Design review: a nanobody against a bacterial DUF1844 protein

A lone phenylalanine is the only aromatic residue in the site considered here, on a bacterial DUF1844 domain-containing protein. The rest of the site is mostly helical, mixing leucines and alanines with glutamines and charged side chains, and it takes in an aspartate and an arginine from a loop. None of these nanobodies has been made or assayed, so every structure and binding effect is a prediction.

The target sequence, which may be one domain of the full protein: MAEAPPSTVSFTAFVLSLAQAAAVHFGDRPDSSTGQKTTDLDAARQMIDTLAMIDEKIRGNLIIQERQLIEQLLYELRMKYVEMTQR

The starting nanobody: QVQLQESGGGLVQAGGSLRLSCAASGRTFSIIQDGWYRQAPGKERELVATISLLGFTKYADSVRGRFTIARDNAKNTVYLQMNSLNPEDTAVYYCNARVLGLNARGTYDYWGQGTQVTVSS

This is the structural model for those sequences.
């Protein structure tokens, strides 16, 4: 059987990976490359803004499940950001 | 739909530890939050711990520092590590999964059947 690498890219996988990368900057879990927990709220905000810009650029081109997912991810990230900046 | 099965409950002496597991099956890709709740006789069900889709955790004040929630995505399983148990932790523990609704009509909560945890002094 010939080996064919799976190269399927989905919107869901892409936005989840961006949201997870943003979440690392809150310092709640280790950075995969360094193994250390660091908090960088400026980087977190920049990643949130990036995801929000992508959401705006693709508005109207999502099926409902994709839209719900990105809205949920932005909600989680924004709420975490507010929590961290009110400390 | 999502099905949840708890395990790991039982009887333990005060000061001891237990690890609860909650295995999820079905449309697990729709889960946006996992949680553990507990209900003692005559009391309302109360939150113990949650872990969000992005891994952010929350704990009830009464368990903070003693309990740890964790998720193993490869196994579709959520764990609750309970250390330094005391008799007030005695309750039925319920696993919860919050999922995005079919046709994007909000969220739904799915619950396990519960597992009894009894802490004797």
């Amino acid at each position: 059987m010939a080996e064919a690498p799976p190269s399927t890219v989905s919107f869901t996988a892409f936005v989840l990976s961006l949201a997870q990368a943003a979440a690392v900057h809150f310092g709640d879990r280790p950075d995969s490359s360094t193994g250390q927990k660091t908090t960088d709220l400026d980087a977190a905000r920049q990643m949130i803004d990036t995801l929000a810009m992508i959401d705006e650029k693709i508005r109207g081109n999502l099926i409902i499940q994709e839209r719900q997912l990105i809205e949920q991810l932005l909600y989680e990230l924004r709420m975490k950001y507010v929590e961290m900046t009110q400390r | 739909q999502v099905q949840l099965q708890e395990s790991g409950g039982g009887l333990v002496q005060a000061g001891g530890s237990l690890r609860l597991s909650c295995a999820a099956s079905g449309r697990t890709f729709s889960i946006i939050q996992d949680g553990w709740y507990r209900q003692a006789p005559g009391k309302e069900r109360e939150l113990v711990a949650t872990i969000s889709l992005l891994g952010f955790t929350k704990y009830a004040d009464s368990v903070r520092g003693r309990f740890t929630i964790a998720r193993d995505n490869a196994k579709n399983t959520v764990y609750l590590q309970m250390n330094s148990l005391n008799p007030e932790d005695t309750a039925v523990y319920y696993c919860n999964a919050r999922v995005l609704g079919l046709n994007a009509r909000g969220t739904y909560d799915y619950w396990g059947q519960g597992t009894q945890v009894t802490v004797s002094s």

Residues are numbered sequentially along each chain, not by an antibody scheme. At the start, the binder's CDR2 makes the broadest contact. Its L53 lies against target L16 and L73, its F56 against target A23, F26, L77 and K80, and its L54 among target A19, Q20, L73, E76 and L77. Binder S52 hydrogen-bonds to target E76, and the L54 backbone to target R29 and E76. From CDR1, I32 rests on target Q72, while L100 and A104 of CDR3 meet target Q68 and I64 respectively. Each mutant is built on the incumbent, the best design so far, and compared with it.

Mutant 1. The predicted interface for R105D, in CDR3, is worse than the incumbent's. The arginine only grazes target Q68, and the shorter aspartate keeps no steady contact, although the binder's G101 gains a backbone hydrogen bond to Q68. An acid may be unwelcome near target E71, but the contacts themselves do not explain the loss. The starting design stays.

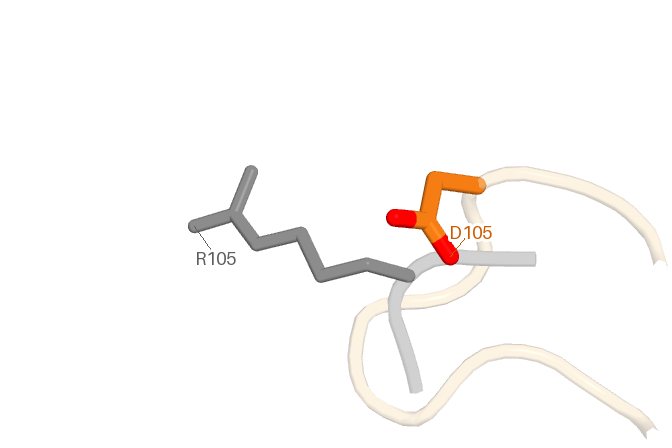
R105D, with the old side chain in gray and the new one in orange; target residues are blue in these close-ups, but none is near enough to be drawn here. Each close-up shows one of several predicted models, with close polar atoms joined by dashes; the text counts only contacts that most of the models share.

Mutant 2. After L54M, in CDR2, the binder is expected to bind far more loosely. The leucine fits among target A19, Q20, L73, E76 and L77, whereas the methionine mutant cannot be placed on the target with confidence. Methionine is also hydrophobic but is longer, unbranched and more flexible, which suggests that this pocket selects for shape. L54 is retained.

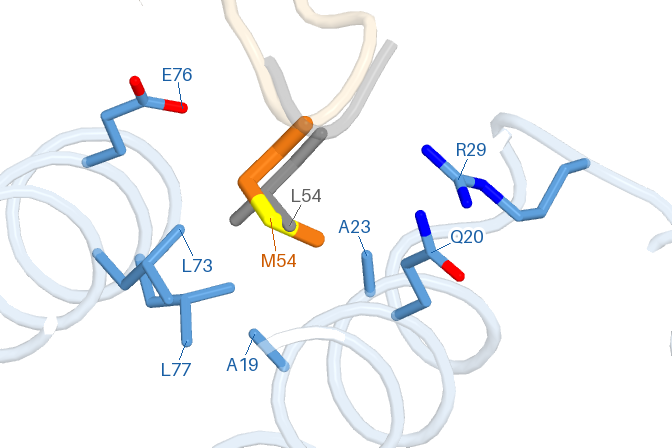
L54M, with target A19, Q20, A23, R29, L73, E76 and L77.

Mutant 3. For G101S, in CDR3, predicted affinity stays about level. Glycine and serine both just brush target Q68, so the added hydroxyl seems to find no useful partner. The mutation is not carried forward.

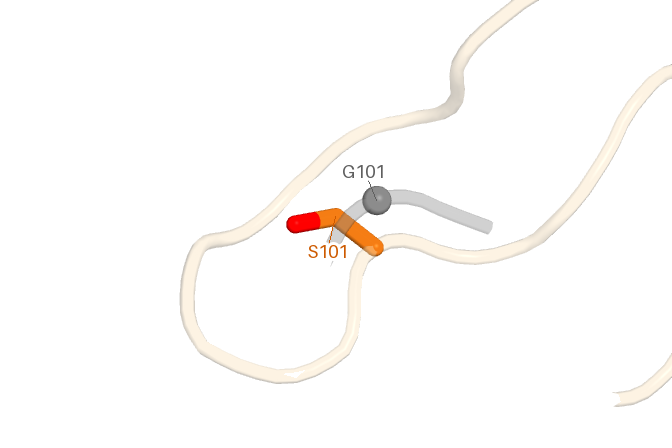
G101S, with no target residue close enough to be drawn.

Mutant 4. With L54E in CDR2 and G106L in CDR3, the modelled interface is far worse than the incumbent's. No reliable pose emerges, so the new contacts are unknown. Glutamate would put a charge into a largely nonpolar pocket beside the target's own E76. Leucine, replacing a glycine that skims target Q68, could crowd or stiffen the loop. Mutant 2 makes position 54 the natural suspect, but the effects are not separated, and both mutations are dropped.

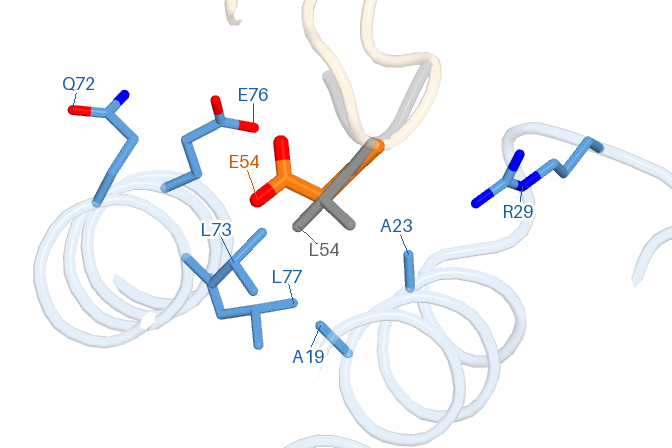
L54E, with the mutant laid onto the earlier design's pose, beside target A19, A23, R29, Q72, L73, E76 and L77.

Mutant 5. After I32S, in CDR1, the binder is predicted to bind much as before. Serine rests on target Q72 as isoleucine does, and backbone hydrogen bonds appear from binder L53 to target E76 and from binder G101 to target Q68. Contact with this polar glutamine apparently does not need a large hydrophobic group. The incumbent keeps I32.

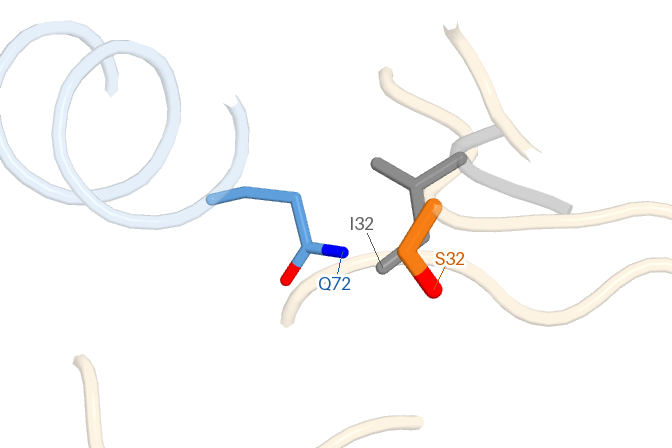
I32S, with target Q72.

Mutant 6. For S30I, in CDR1, predicted affinity rises. The serine has no lasting contact, while isoleucine reaches target Q65 and L69, plausibly covering the leucine and the nonpolar stem of the glutamine. CDR3 also engages more closely: G101 forms its backbone hydrogen bond to target Q68, and R105 makes a salt bridge with target E71. That hydrogen bond also appears in mutants 1 and 5 without a gain, so the new packing and the salt bridge are likelier causes. This mutant becomes the incumbent.

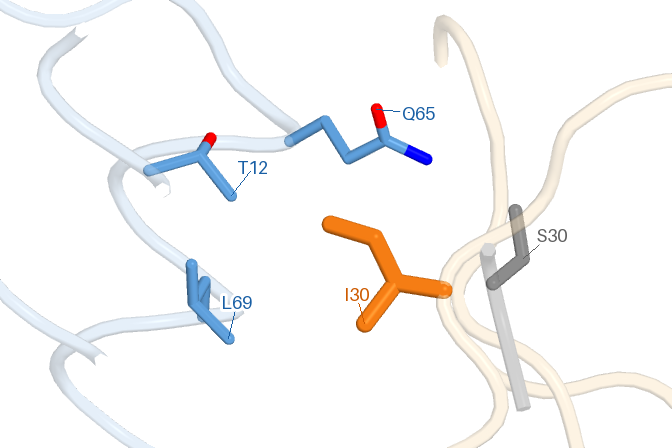
S30I, with target T12, Q65 and L69.

Mutant 7. The computed interface for L53I in CDR2 with L100I in CDR3 is about equal to the incumbent's. Position 100 now lies against target Q65, Q68 and L69 with either side chain. At 53, isoleucine keeps target L16 but gives up L73 and a backbone hydrogen bond to E76. Binder L54 and F56 also lose touch with E76, which suggests that these contacts are not critical. The pair is not adopted.

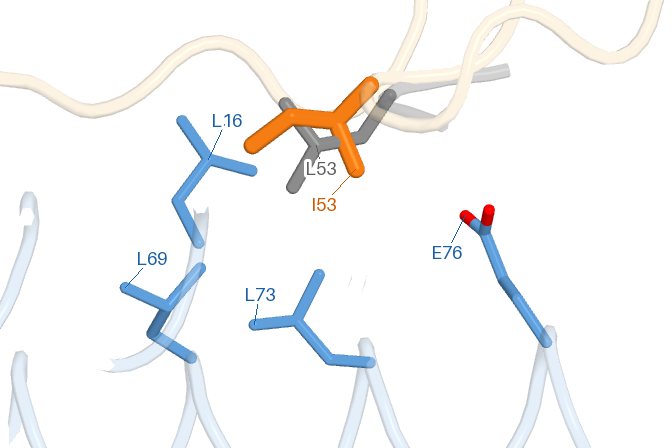
L53I from the double mutant, with target L16, L69, L73 and E76.

Mutant 8. After L53I alone, predicted binding is essentially unchanged. Again the isoleucine holds only target L16, and the backbone bonds from binder positions 53 and 54 to target E76 disappear, along with L54's packing on that glutamate. Branching closer to the backbone may shift the loop a little, at no evident cost. The S30I design remains the incumbent.

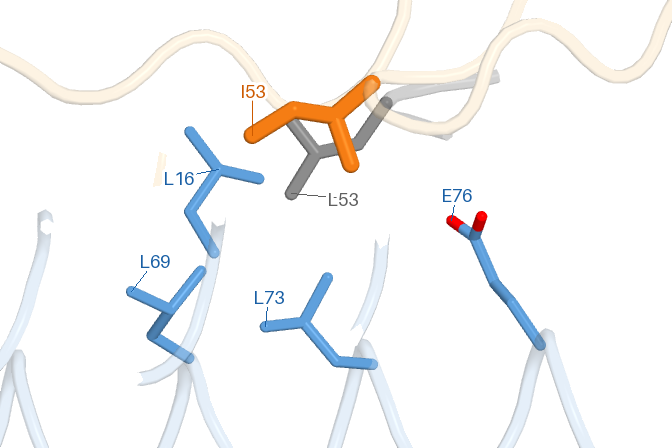
L53I, with target L16, L69, L73 and E76.

Mutant 9. For N103G, in CDR3, predicted affinity falls sharply. The asparagine has only a glancing contact with target I64, and glycine has no steady one. The larger changes lie elsewhere: binder I30 leaves target Q65 and L69, and G101 loses its hydrogen bond to target Q68. One reading is that N103 supports a loop shape that the more flexible glycine cannot hold. N103 stays.

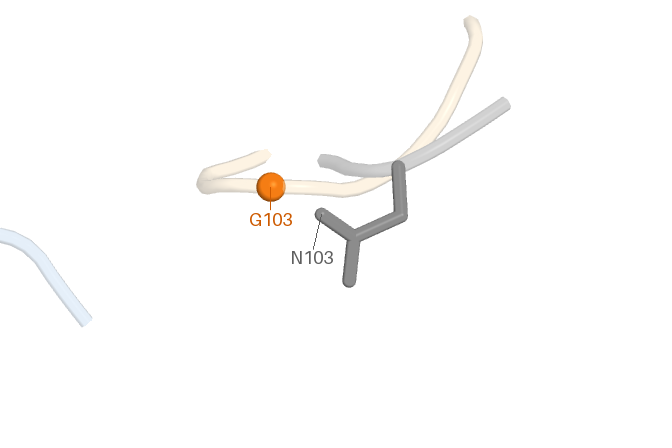
N103G, with no target residue near enough to appear.

Mutant 10. With L53I and G55E, both in CDR2, the predicted interface is better than the incumbent's. The glycine scarcely meets target R29, but glutamate forms a salt bridge with that loop arginine. I53 again keeps only target L16, with the same losses around E76 as in mutant 8. Since L53I alone is neutral on the same incumbent, the gain most likely comes from the new charge pair. Both mutations join S30I in the new incumbent.

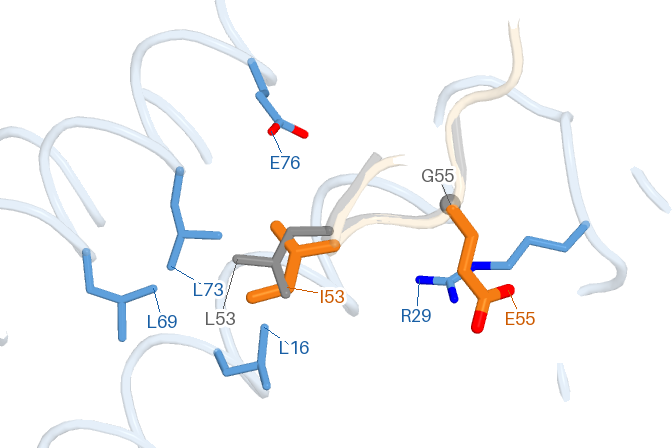
L53I and G55E, with target L16, R29, L69, L73 and E76.

Mutant 11. After L100I and L102E, both in CDR3, the binder is expected to bind about as before. I100 preserves the packing on target Q65, Q68 and L69, and position 102 stays at the fringe of Q65 as either leucine or glutamate. Binder G101 loses its hydrogen bond to target Q68 with no apparent net penalty. Neither mutation is kept.

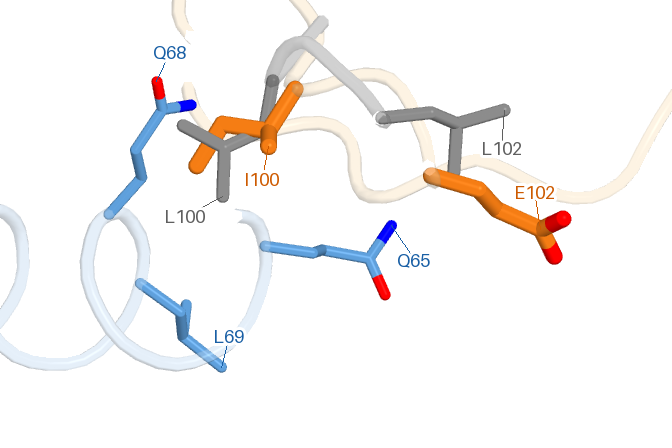
L100I and L102E, with target Q65, Q68 and L69.

Mutant 12. For L100I alone, computed affinity holds level. Both isomers cover target Q65, Q68 and L69, so this patch seems to accept either branching pattern. The incumbent keeps its leucine.

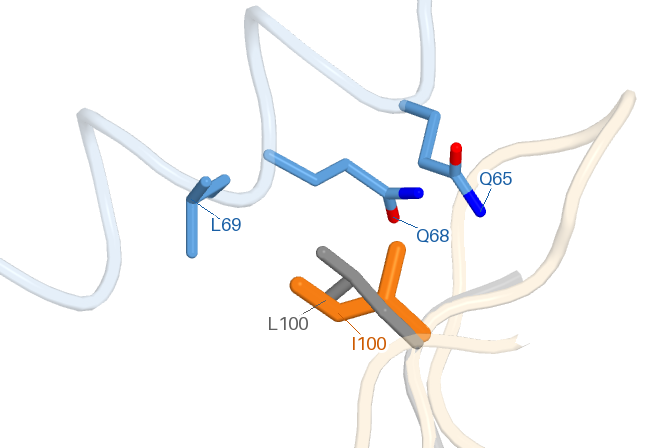
L100I, with target Q65, Q68 and L69.

Mutant 13. The modelled interface for L102E alone is on a par with the incumbent's. Neither side chain does more than graze target Q65. Indifference to so large a chemical change suggests that position 102 mostly faces solvent. The incumbent is unchanged.

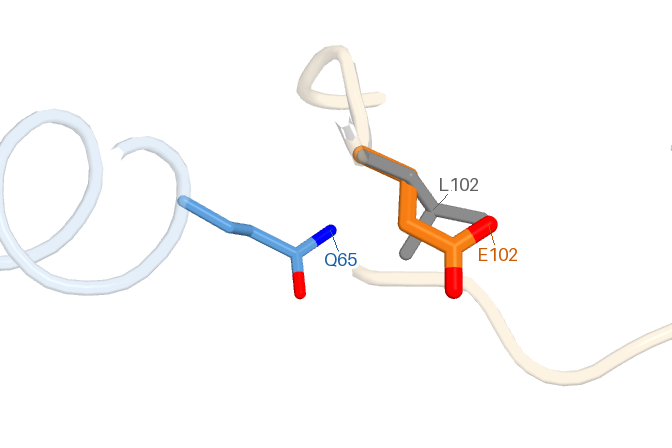
L102E, with target Q65.

Mutant 14. After I32L in CDR1 and L54I in CDR2, predicted binding is far looser. L32 still rests on target Q72. I54 keeps target A19 and L77 and picks up E76, but loses Q20 and L73. Binder F56 gains contact with target L77, while G101 and R105 let go of target Q68 and the salt bridge to E71 breaks. Position 32 tolerates serine in mutant 5, so a poor fit at 54 is the likelier cause, although neither mutation is tested alone. Both are discarded.

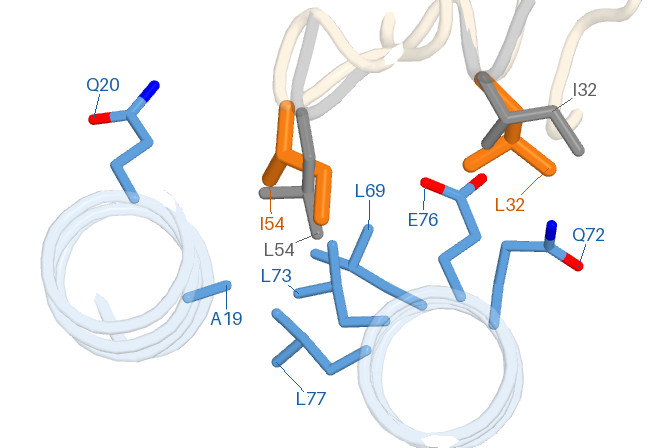
L54I and I32L, with target A19, Q20, L69, Q72, L73, E76 and L77.

Mutant 15. For L102R with R105E, both in CDR3, predicted affinity stays roughly level. R102 remains marginal to target Q65. E105 still packs on target Q68 and trades the salt bridge with E71 for one with target R67, though it now sits near the like charge of E71. The new bridge may offset that repulsion, and the shorter aspartate of mutant 1, on an earlier incumbent, makes no such bridge. The pair is not carried forward.

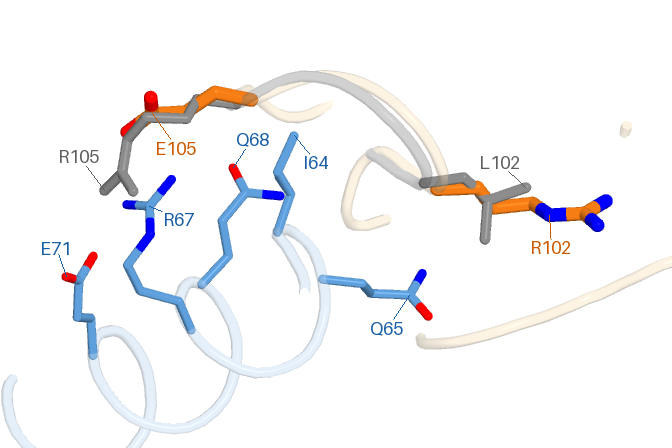
R105E and L102R, with target I64, Q65, R67, Q68 and E71.

Mutant 16. The predicted interface for T107P, in CDR3, is worse than the incumbent's. Neither residue makes steady contact with the target, yet binder G101 and R105 lose their hold on target Q68, and the R105 salt bridge to E71 goes too. Proline restricts the backbone and lacks an amide hydrogen, so it probably distorts the loop that presents these residues. T107 stays.

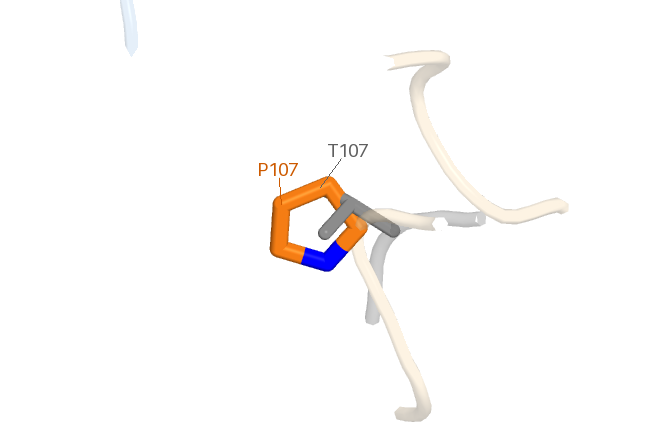
T107P, with no target residue close enough to be drawn.

The best design overall is mutant 10, which carries S30I, L53I and G55E. It is predicted to bind far better than the starting nanobody, with moderate confidence in the modelled interface.

Its sequence: QVQLQESGGGLVQAGGSLRLSCAASGRTFIIIQDGWYRQAPGKERELVATISILEFTKYADSVRGRFTIARDNAKNTVYLQMNSLNPEDTAVYYCNARVLGLNARGTYDYWGQGTQVTVSS

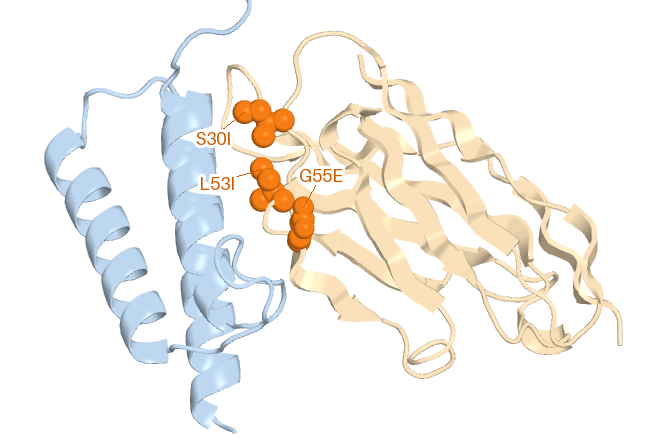
The whole final complex, with the target in pale blue, the binder in pale orange and the side chains that differ from the start as orange spheres.

Against this target, the predictions favor a hydrophobic CDR2 center with leucine at binder position 54, seated among target A19, Q20, L73 and L77. Around it, position 53 takes leucine or isoleucine against target L16. The binder's aromatic F56 covers target A23 and F26, and its S52 hydrogen-bonds to target E76, though neither is varied here. The predicted gains come from the edges, with an isoleucine at 30 reaching target Q65 and L69 and a glutamate at 55 pairing with target R29.

In CDR3, the models favor a branched hydrophobic residue at 100, backbone hydrogen bonds from G101 and G106 to target Q68, and a long charged side chain at 105 that can reach target E71 or R67. Binder positions 32, 101 and 102 tolerate some change but show no gain. The predictions argue against replacing L54, since every mutant that does so fares far worse, even with a similar side chain. They also disfavor aspartate at 105, glycine at 103 and proline at 107, the latter two probably because a residue with little target contact can still hold the binding loop in shape.